The target is phosphopantetheine adenylyltransferase from Planctomycetota.

Target sequence: MTRSDSRVAVYTGSFDPITLGHLNVIERSSKLVDKLIVGIGINSEKSHLFPPEERVELVTQATSQIGNVEVRAFSNLAVEFVRHCGARVMIRGVRPLTDLAGEFTMMMANRHLDPGIETVFLMADEEFAHVSSSLIKQITPLASDEMLARFVPRSIIPALRQRIRGKS

Starting binder: MVRTETVEVDDLEDLAEKVVEAYRELKEEYPDVNVIVAVPLDGGIFDIYYFLEEGGEGVEEGRYRER

Here is the predicted structure of the unmutated complex.
């Protein structure tokens, strides 16, 4: 790789919704590279709180002050998406309580599919180790905006309340 | 700064357990450790790289893809 090469990495996930744990990983990853692309996977067959277009908007809003972050949705294989972004590095955010063996399984599968793509794991700060989309869904009907802002970017709170109101 | 370990594991669950244990030990001495790269070798052997982000030195060495 020549010295003029731009260092591009891709951070993939569902972001449904984006949490402060995700934002922590994004902020720290953005300092390690010239450009960080946040990839929102839409080929998951699980029920999602937000449609993909709204997830892109919410993540874009939450990361708007980070100058080298771009947000894109993708529906193909993650390694194909990474390659199409001009990157060779896929970042995965992990928490100490996350099933790390599952992440390593996906790493090995991705290496088999494209050995030129390396997976880098970035551990979320411990203060966010317990923040998950499931937790956010549970606490939103009960928590004030100030309480929610300890778990999610403040910018997404109106959308979160709209999606979750009456569903709990 | 980069800390490297070579581990031999029975399966990926064993790998995960070893990595979590090492990370927790490193975190005690290096609170900023939080980037991990796992490189598979032959025969269930992995090289694990832990990037220590202390003092900016780790950030430059933490160009994990460069060397």
């Amino acid at each position: 790789m020549t010295r003029s090469d731009s260092r591009v990495a891709v951070y993939t996930g569902s972001f449904d919704p984006i949490t402060l744990g995700h934002l922590n990983v994004i902020e720290r990853s953005s300092k390690l590279v010239d450009k960080l692309i946040v990839g929102i996977g839409i080929n998951s067959e699980k029920s999602h709180l937000f449609p993909p277009e709204e997830r892109v908007e919410l993540v874009t809003q939450a990361t708007s002050q980070i100058g080298n972050v771009e947000v894109r949705a993708f529906s193909n294989l993650a390694v194909e998406f990474v390659r199409h972004c001009g990157a060779r590095v896929m970042i995965r955010g992990v928490r100490p309580l996350t099933d790390l063996a599952g992440e390593f399984t996906m790493m090995m599968a991705n290496r088999h599919l494209d050995p030129g793509i390396e997976t880098v794991f970035l551990m979320a700060d411990e203060e966010f180790a317990h923040v998950s989309s499931s937790l956010i869904k549970q606490i939103t009907p009960l928590a004030s905006d100030e309480m929610l802002a300890r778990f999610v970017p403040r910018s997404i709170i109106p959308a979160l309340r709209q999606r979750i109101r009456g569903k709990s | 700064m980069v800390r490297t370990e070579t581990v031999e594991v029975d399966d990926l669950e064993d790998l995960a357990e070893k990595v979590v244990e090492a990370y927790r030990e490193l975190k005690e001495e290096y609170p900023d450790v939080n980037v991990i790269v796992a490189v598979p070798l032959d025969g269930g052997i992995f090289d694990i790289y832990y990037f220590l982000e202390e003092g900016g030195e780790g950030v430059e060495e933490g160009r994990y893809r460069e060397r």

All structures and binding effects described here were predicted by computation, and none should be taken as an experimental result.

## Design 1: E29V+N34D+E66L

The binder's N34, on strand 2, hydrogen-bonded to the target's R28 and paired its backbone with target M123. E29 had no lasting target contact, and E66 only grazed it. The design was predicted to bind worse than the start. No reliable complex emerged, so the loss could not be traced to any one replacement.

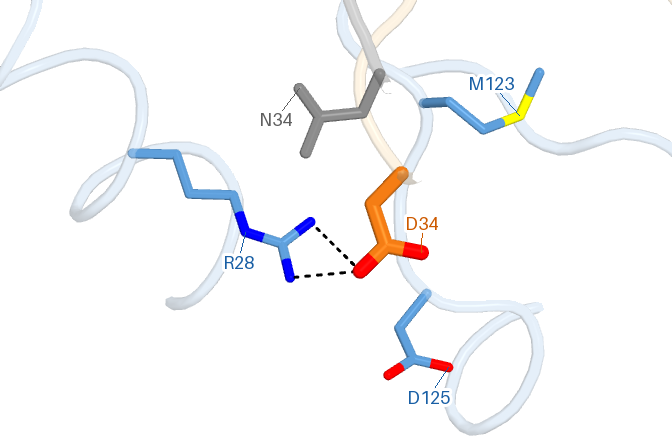
N34D near target R28, M123 and D125, with the old side chain gray, the new one orange and target residues blue. These views use one predicted model apiece and draw its polar contacts as dashes; the discussion ignores those that don't recur across predictions.

## Design 2: A38F

A38, further along strand 2, rested against the target's M107. With phenylalanine there, the binder was predicted to bind worse and could not be placed with confidence. The ring probably needed more room than this site offered.

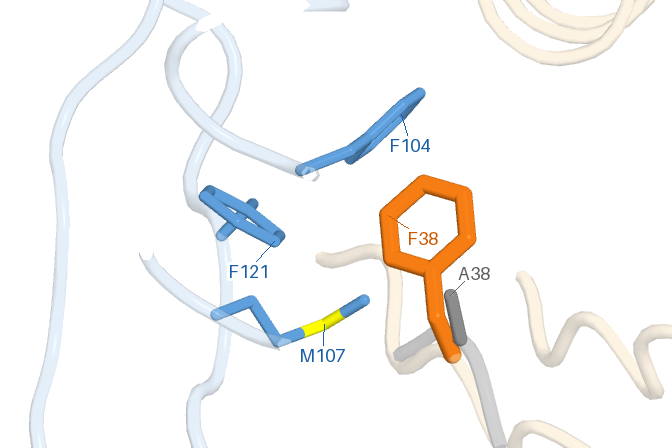
A38F with target F104, M107 and F121.

## Design 3: V37L

The binder's V37 lay against target V120. The leucine version was predicted to bind worse, again without a dependable pose. Valine's branching near the backbone suits a strand, and leucine may have supported this one less well.

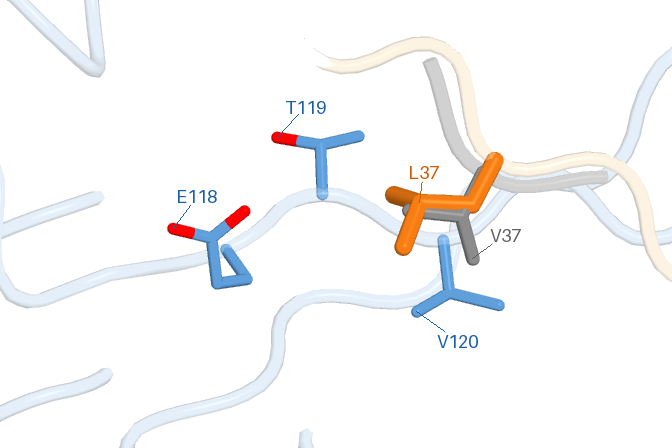
V37L laid onto the earlier pose, beside target E118, T119 and V120.

## Design 4: V39R

V39, also on strand 2, made no consistent contact with the target. This design was predicted to bind better and became the running best. R39 reached the target's E118 and formed a salt bridge, which apparently outweighed having the positive charge of target R111 nearby.

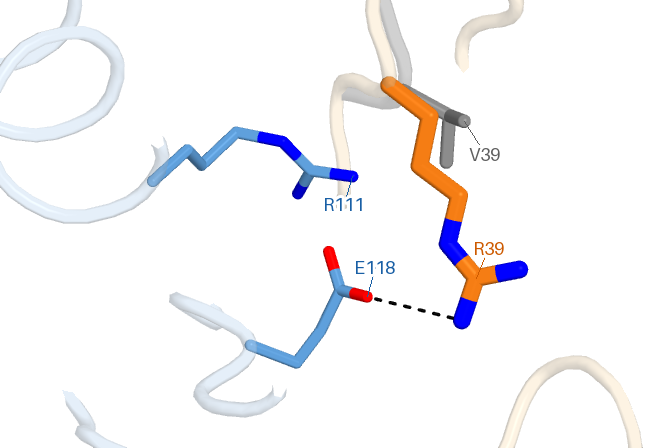
V39R with target R111 and E118.

## Design 5: N34D

In the running best, N34 leaned on target R28 and shared a backbone hydrogen bond with M123. Aspartate was predicted to bind about equally well and was not kept. D34 preserved the backbone bond and added a salt bridge to R28 as the pose shifted. The cost of stripping water from the charges may have cancelled their attraction.

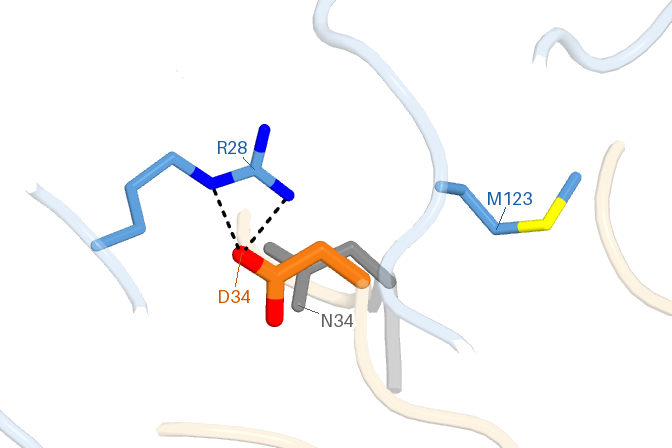
N34D beside target R28 and M123.

## Design 6: N34A

The same asparagine, lying against target R28, was cut back to alanine. The binder was predicted to bind better, making this the running best. A34 gave up the R28 contact but kept the backbone bond to target M123, and the pose moved. A smaller side chain may have let the paired strands settle more comfortably.

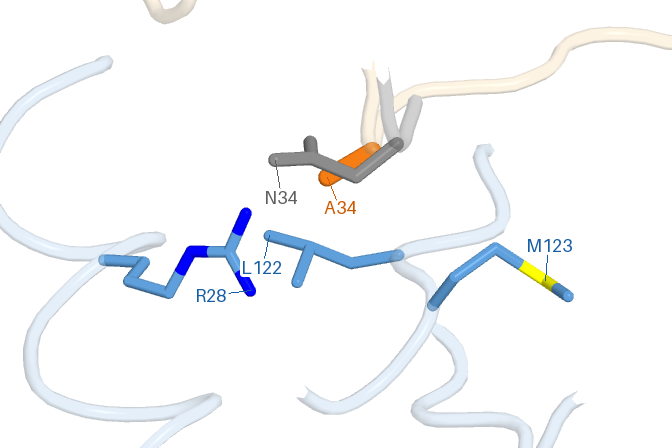
N34A with target R28, L122 and M123.

## Design 7: E66L

The binder's E66, on strand 4, now had no regular target contact. Leucine left predicted binding essentially unchanged and was not adopted. L66 did not engage the target either. Since N34D had also been neutral alone, design 1's loss may have come from E29V or from the combination, although the backgrounds differed.

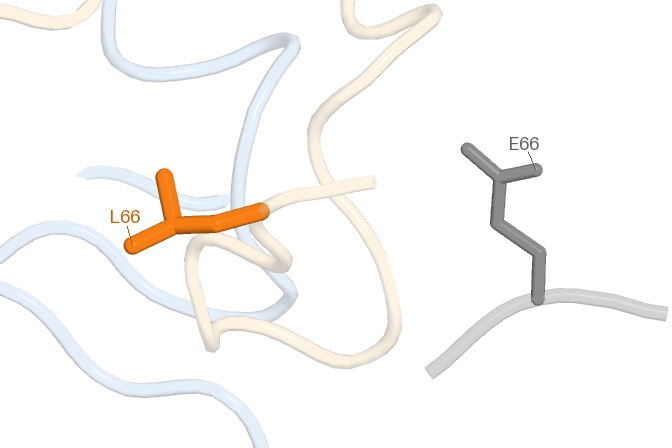
E66L, with the old binder laid onto the new pose and no target residue close enough to draw.

## Design 8: D42E+Y50F+E60H

Binder residues D42 and Y50 had no stable target contacts, while E60, on strand 4, brushed target R3. The design was predicted to bind about as well as the running best, which stayed in place. H60 met target R7, and the binder's Y64 gained a hydrogen bond to target E118, but these contacts brought no evident net benefit.

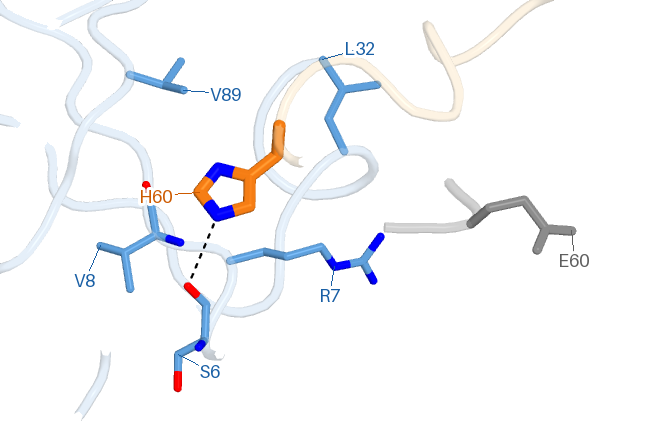
E60H, with the old binder laid onto the new pose, near target S6, R7, V8, L32 and V89.

## Design 9: Y23S

Y23, on the binder's helix, sat against target M123. With serine, the design was predicted to bind far worse, and no trustworthy pose was found. Losing the ring probably removed cover from the methionine, and perhaps support from the binder's own fold.

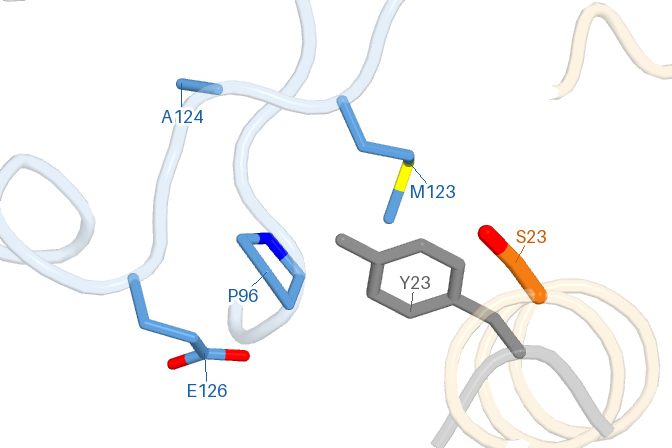
Y23S laid onto the earlier pose, with target P96, M123, A124 and E126.

## Design 10: T6V+E60H+E66L

The binder's T6, in a loop, and E66 had no persistent target contacts, and E60 only skimmed target R3. Together the replacements were predicted to bind better, and all were carried into the running best.

None of the new side chains held a target contact. Instead the pose shifted, bringing binder A38 against target F104, P40 against M107 and E53 against R28. The benefit seemed indirect and could not be credited to a single replacement.

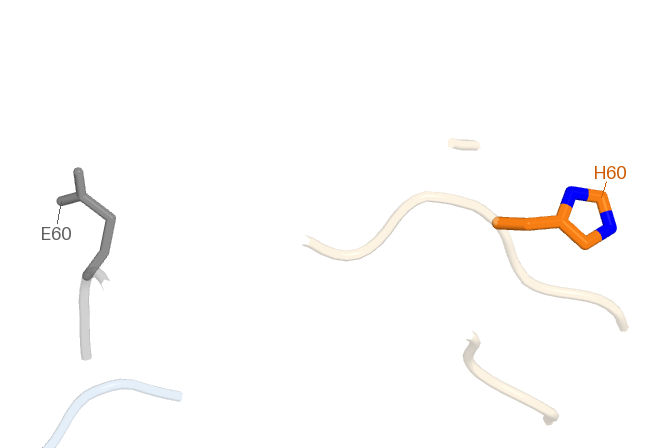
E60H, with the old binder laid onto the new pose and no target residue within drawing range.

## Design 11: Y23S

In the updated running best, Y23 still touched target M123. Serine was once more predicted to bind far worse. This time the model showed S23 contacting M123, suggesting that proximity was not enough and the site needed tyrosine's broad surface.

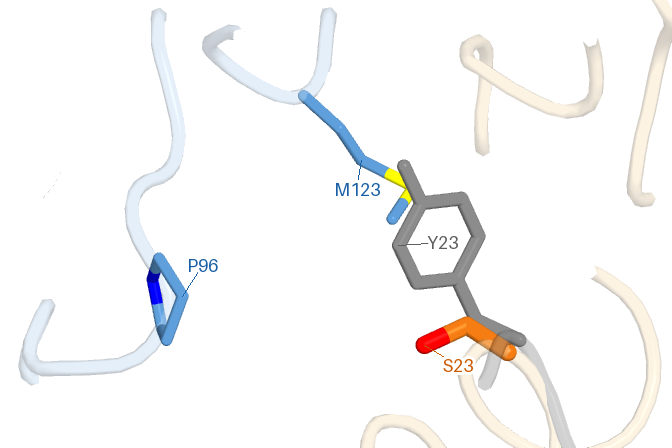
Y23S with target P96 and M123.

## Design 12: E13L+A34F+F46L

The binder's E13, on the helix, touched target A101, A34 held the backbone bond to M123, and F46, on strand 3, met M108. This combination was predicted to bind much worse and gave no credible complex. Crowding at position 34 was plausible, but either of the other replacements could have contributed.

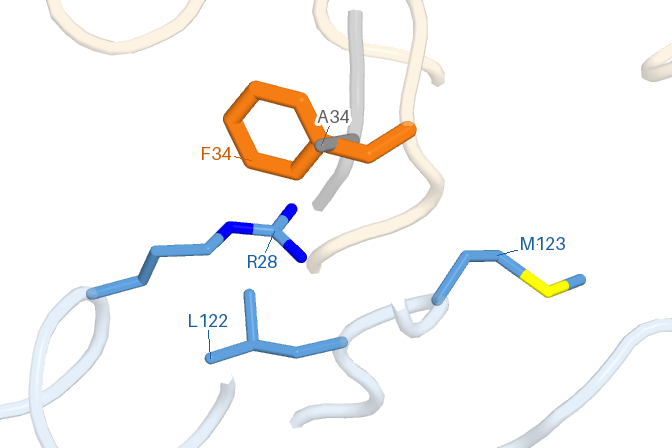
A34F near target R28, L122 and M123.

## Design 13: E13Q+V19S+E53Q

Binder E13 contacted target A101, V19 nestled against L100 and F104, and the loop residue E53 formed a salt bridge with R28. The result was predicted to bind far worse. Q13 kept its contact, but S19 hardly reached its hydrophobic partners, and Q53 traded the salt bridge for hydrogen bonds to R28. Lost packing and lost charge pairing were both possible causes.

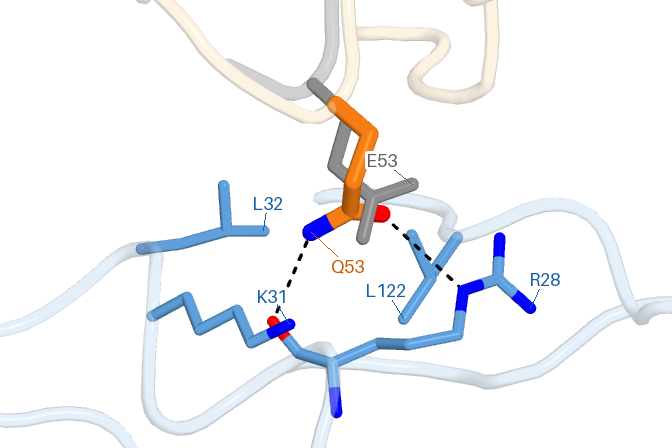
E53Q with target R28, K31, L32 and L122.

## Design 14: L12D

L12, on the binder's helix, lay against target F104 and T105. Aspartate here was predicted to bind far worse. D12 hydrogen-bonded to T105 but lost the packing against F104. That bond was probably poor compensation for putting a charge on a largely hydrophobic patch.

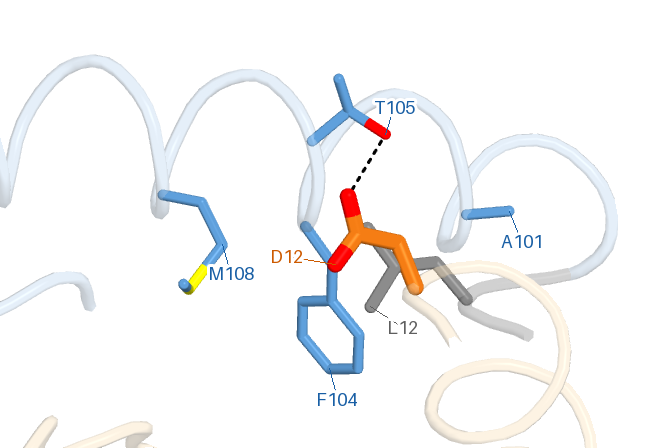
L12D facing target A101, F104, T105 and M108.

## Design 15: A34V

A34 engaged the target through its backbone bond to M123. Although valine is only modestly larger, the design was predicted to bind much worse. V34 retained the bond and touched target R28, while binder A38 gained contact with target F121. The contacts did not explain the loss, though a branched side chain may have strained the fit.

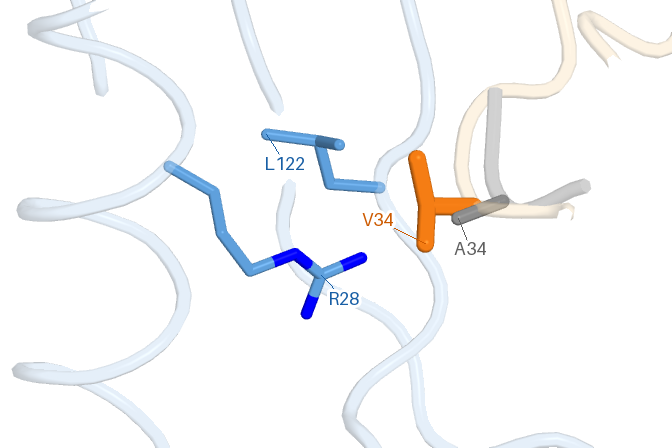
A34V beside target R28 and L122.

## Design 16: E13D+V20Q+A34D

On the binder's helix, E13 met target A101 and V20 covered P96 and L100, while A34 paired with M123. The design was predicted to bind worse. D13 scarcely reached A101, Q20 lost P96, and D34 formed a salt bridge with target R28. Thinner helix packing may have hurt, but alanine had also outperformed aspartate at position 34 earlier.

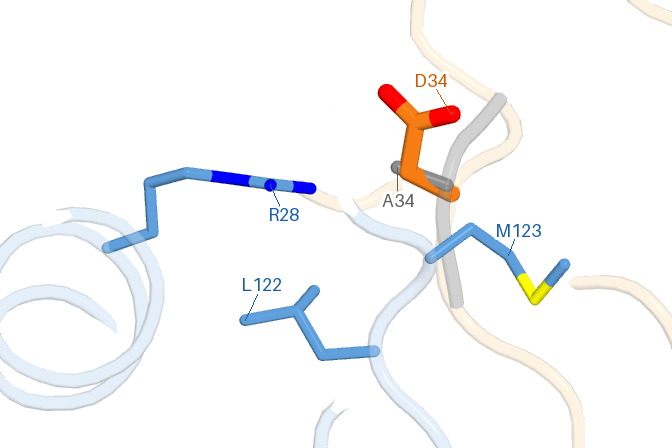
A34D with target R28, L122 and M123.

## Design 17: V35T

V35, on binder strand 2, made only glancing contact with target V120, F121 and L122. Threonine, despite its similar shape, was predicted to bind far worse. T35 had the same faint contacts, so they offered no explanation. Its hydroxyl may have been unwelcome in these nonpolar surroundings.

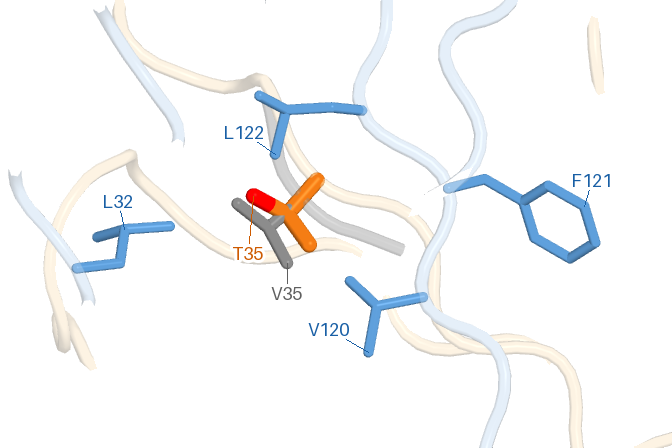
V35T near target L32, V120, F121 and L122.

## Design 18: A34W

The small A34, backbone-bonded to target M123, was exchanged for tryptophan. The binder was predicted to bind far worse. W34 kept that bond and pressed against target V25, R28 and L122, while binder V35 and A38 picked up target L122 and F121. However, binder E53 lost its salt bridge and packing with R28, suggesting that the bulky ring disrupted a more useful interaction.

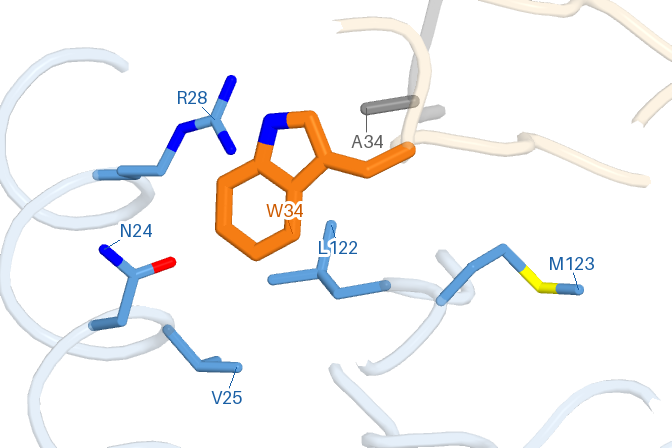
A34W among target N24, V25, R28, L122 and M123.

## What the predictions favor

Design 10 was the overall best. It carried T6V+N34A+V39R+E60H+E66L and was predicted to bind far better than the start, with a confidently modelled interface.

Final binder: MVRTEVVEVDDLEDLAEKVVEAYRELKEEYPDVAVIVARPLDGGIFDIYYFLEEGGEGVHEGRYRLR

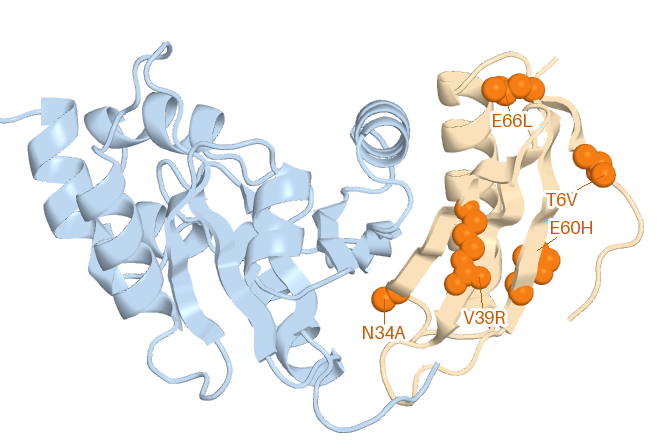
The final complex, with the target pale blue, the binder pale orange and side chains that differ from the start as orange spheres.

The predictions favored a hydrophobic helix face, with binder L12, L15, A16, V19 and V20 covering the target's P96, L100, A101, F104 and T105, and a large ring at Y23 against target M123. The evidence was clearest at positions 12 and 23, where small polar replacements alone were very costly.

Binder strand 2 paired with the target through backbone bonds from A34 to M123 and from I36 to F121. It did best with alanine at 34 and 38 and valine at 35 and 37. Binder P40 and F46, the latter never changed alone, covered target M108.

Charge was favored at R39, opposite target E118, and possibly at E53, opposite target R28. The predictions argued against polar groups on the hydrophobic face or at position 35, and against extra bulk at 34 and 38, even when it added contacts at 34.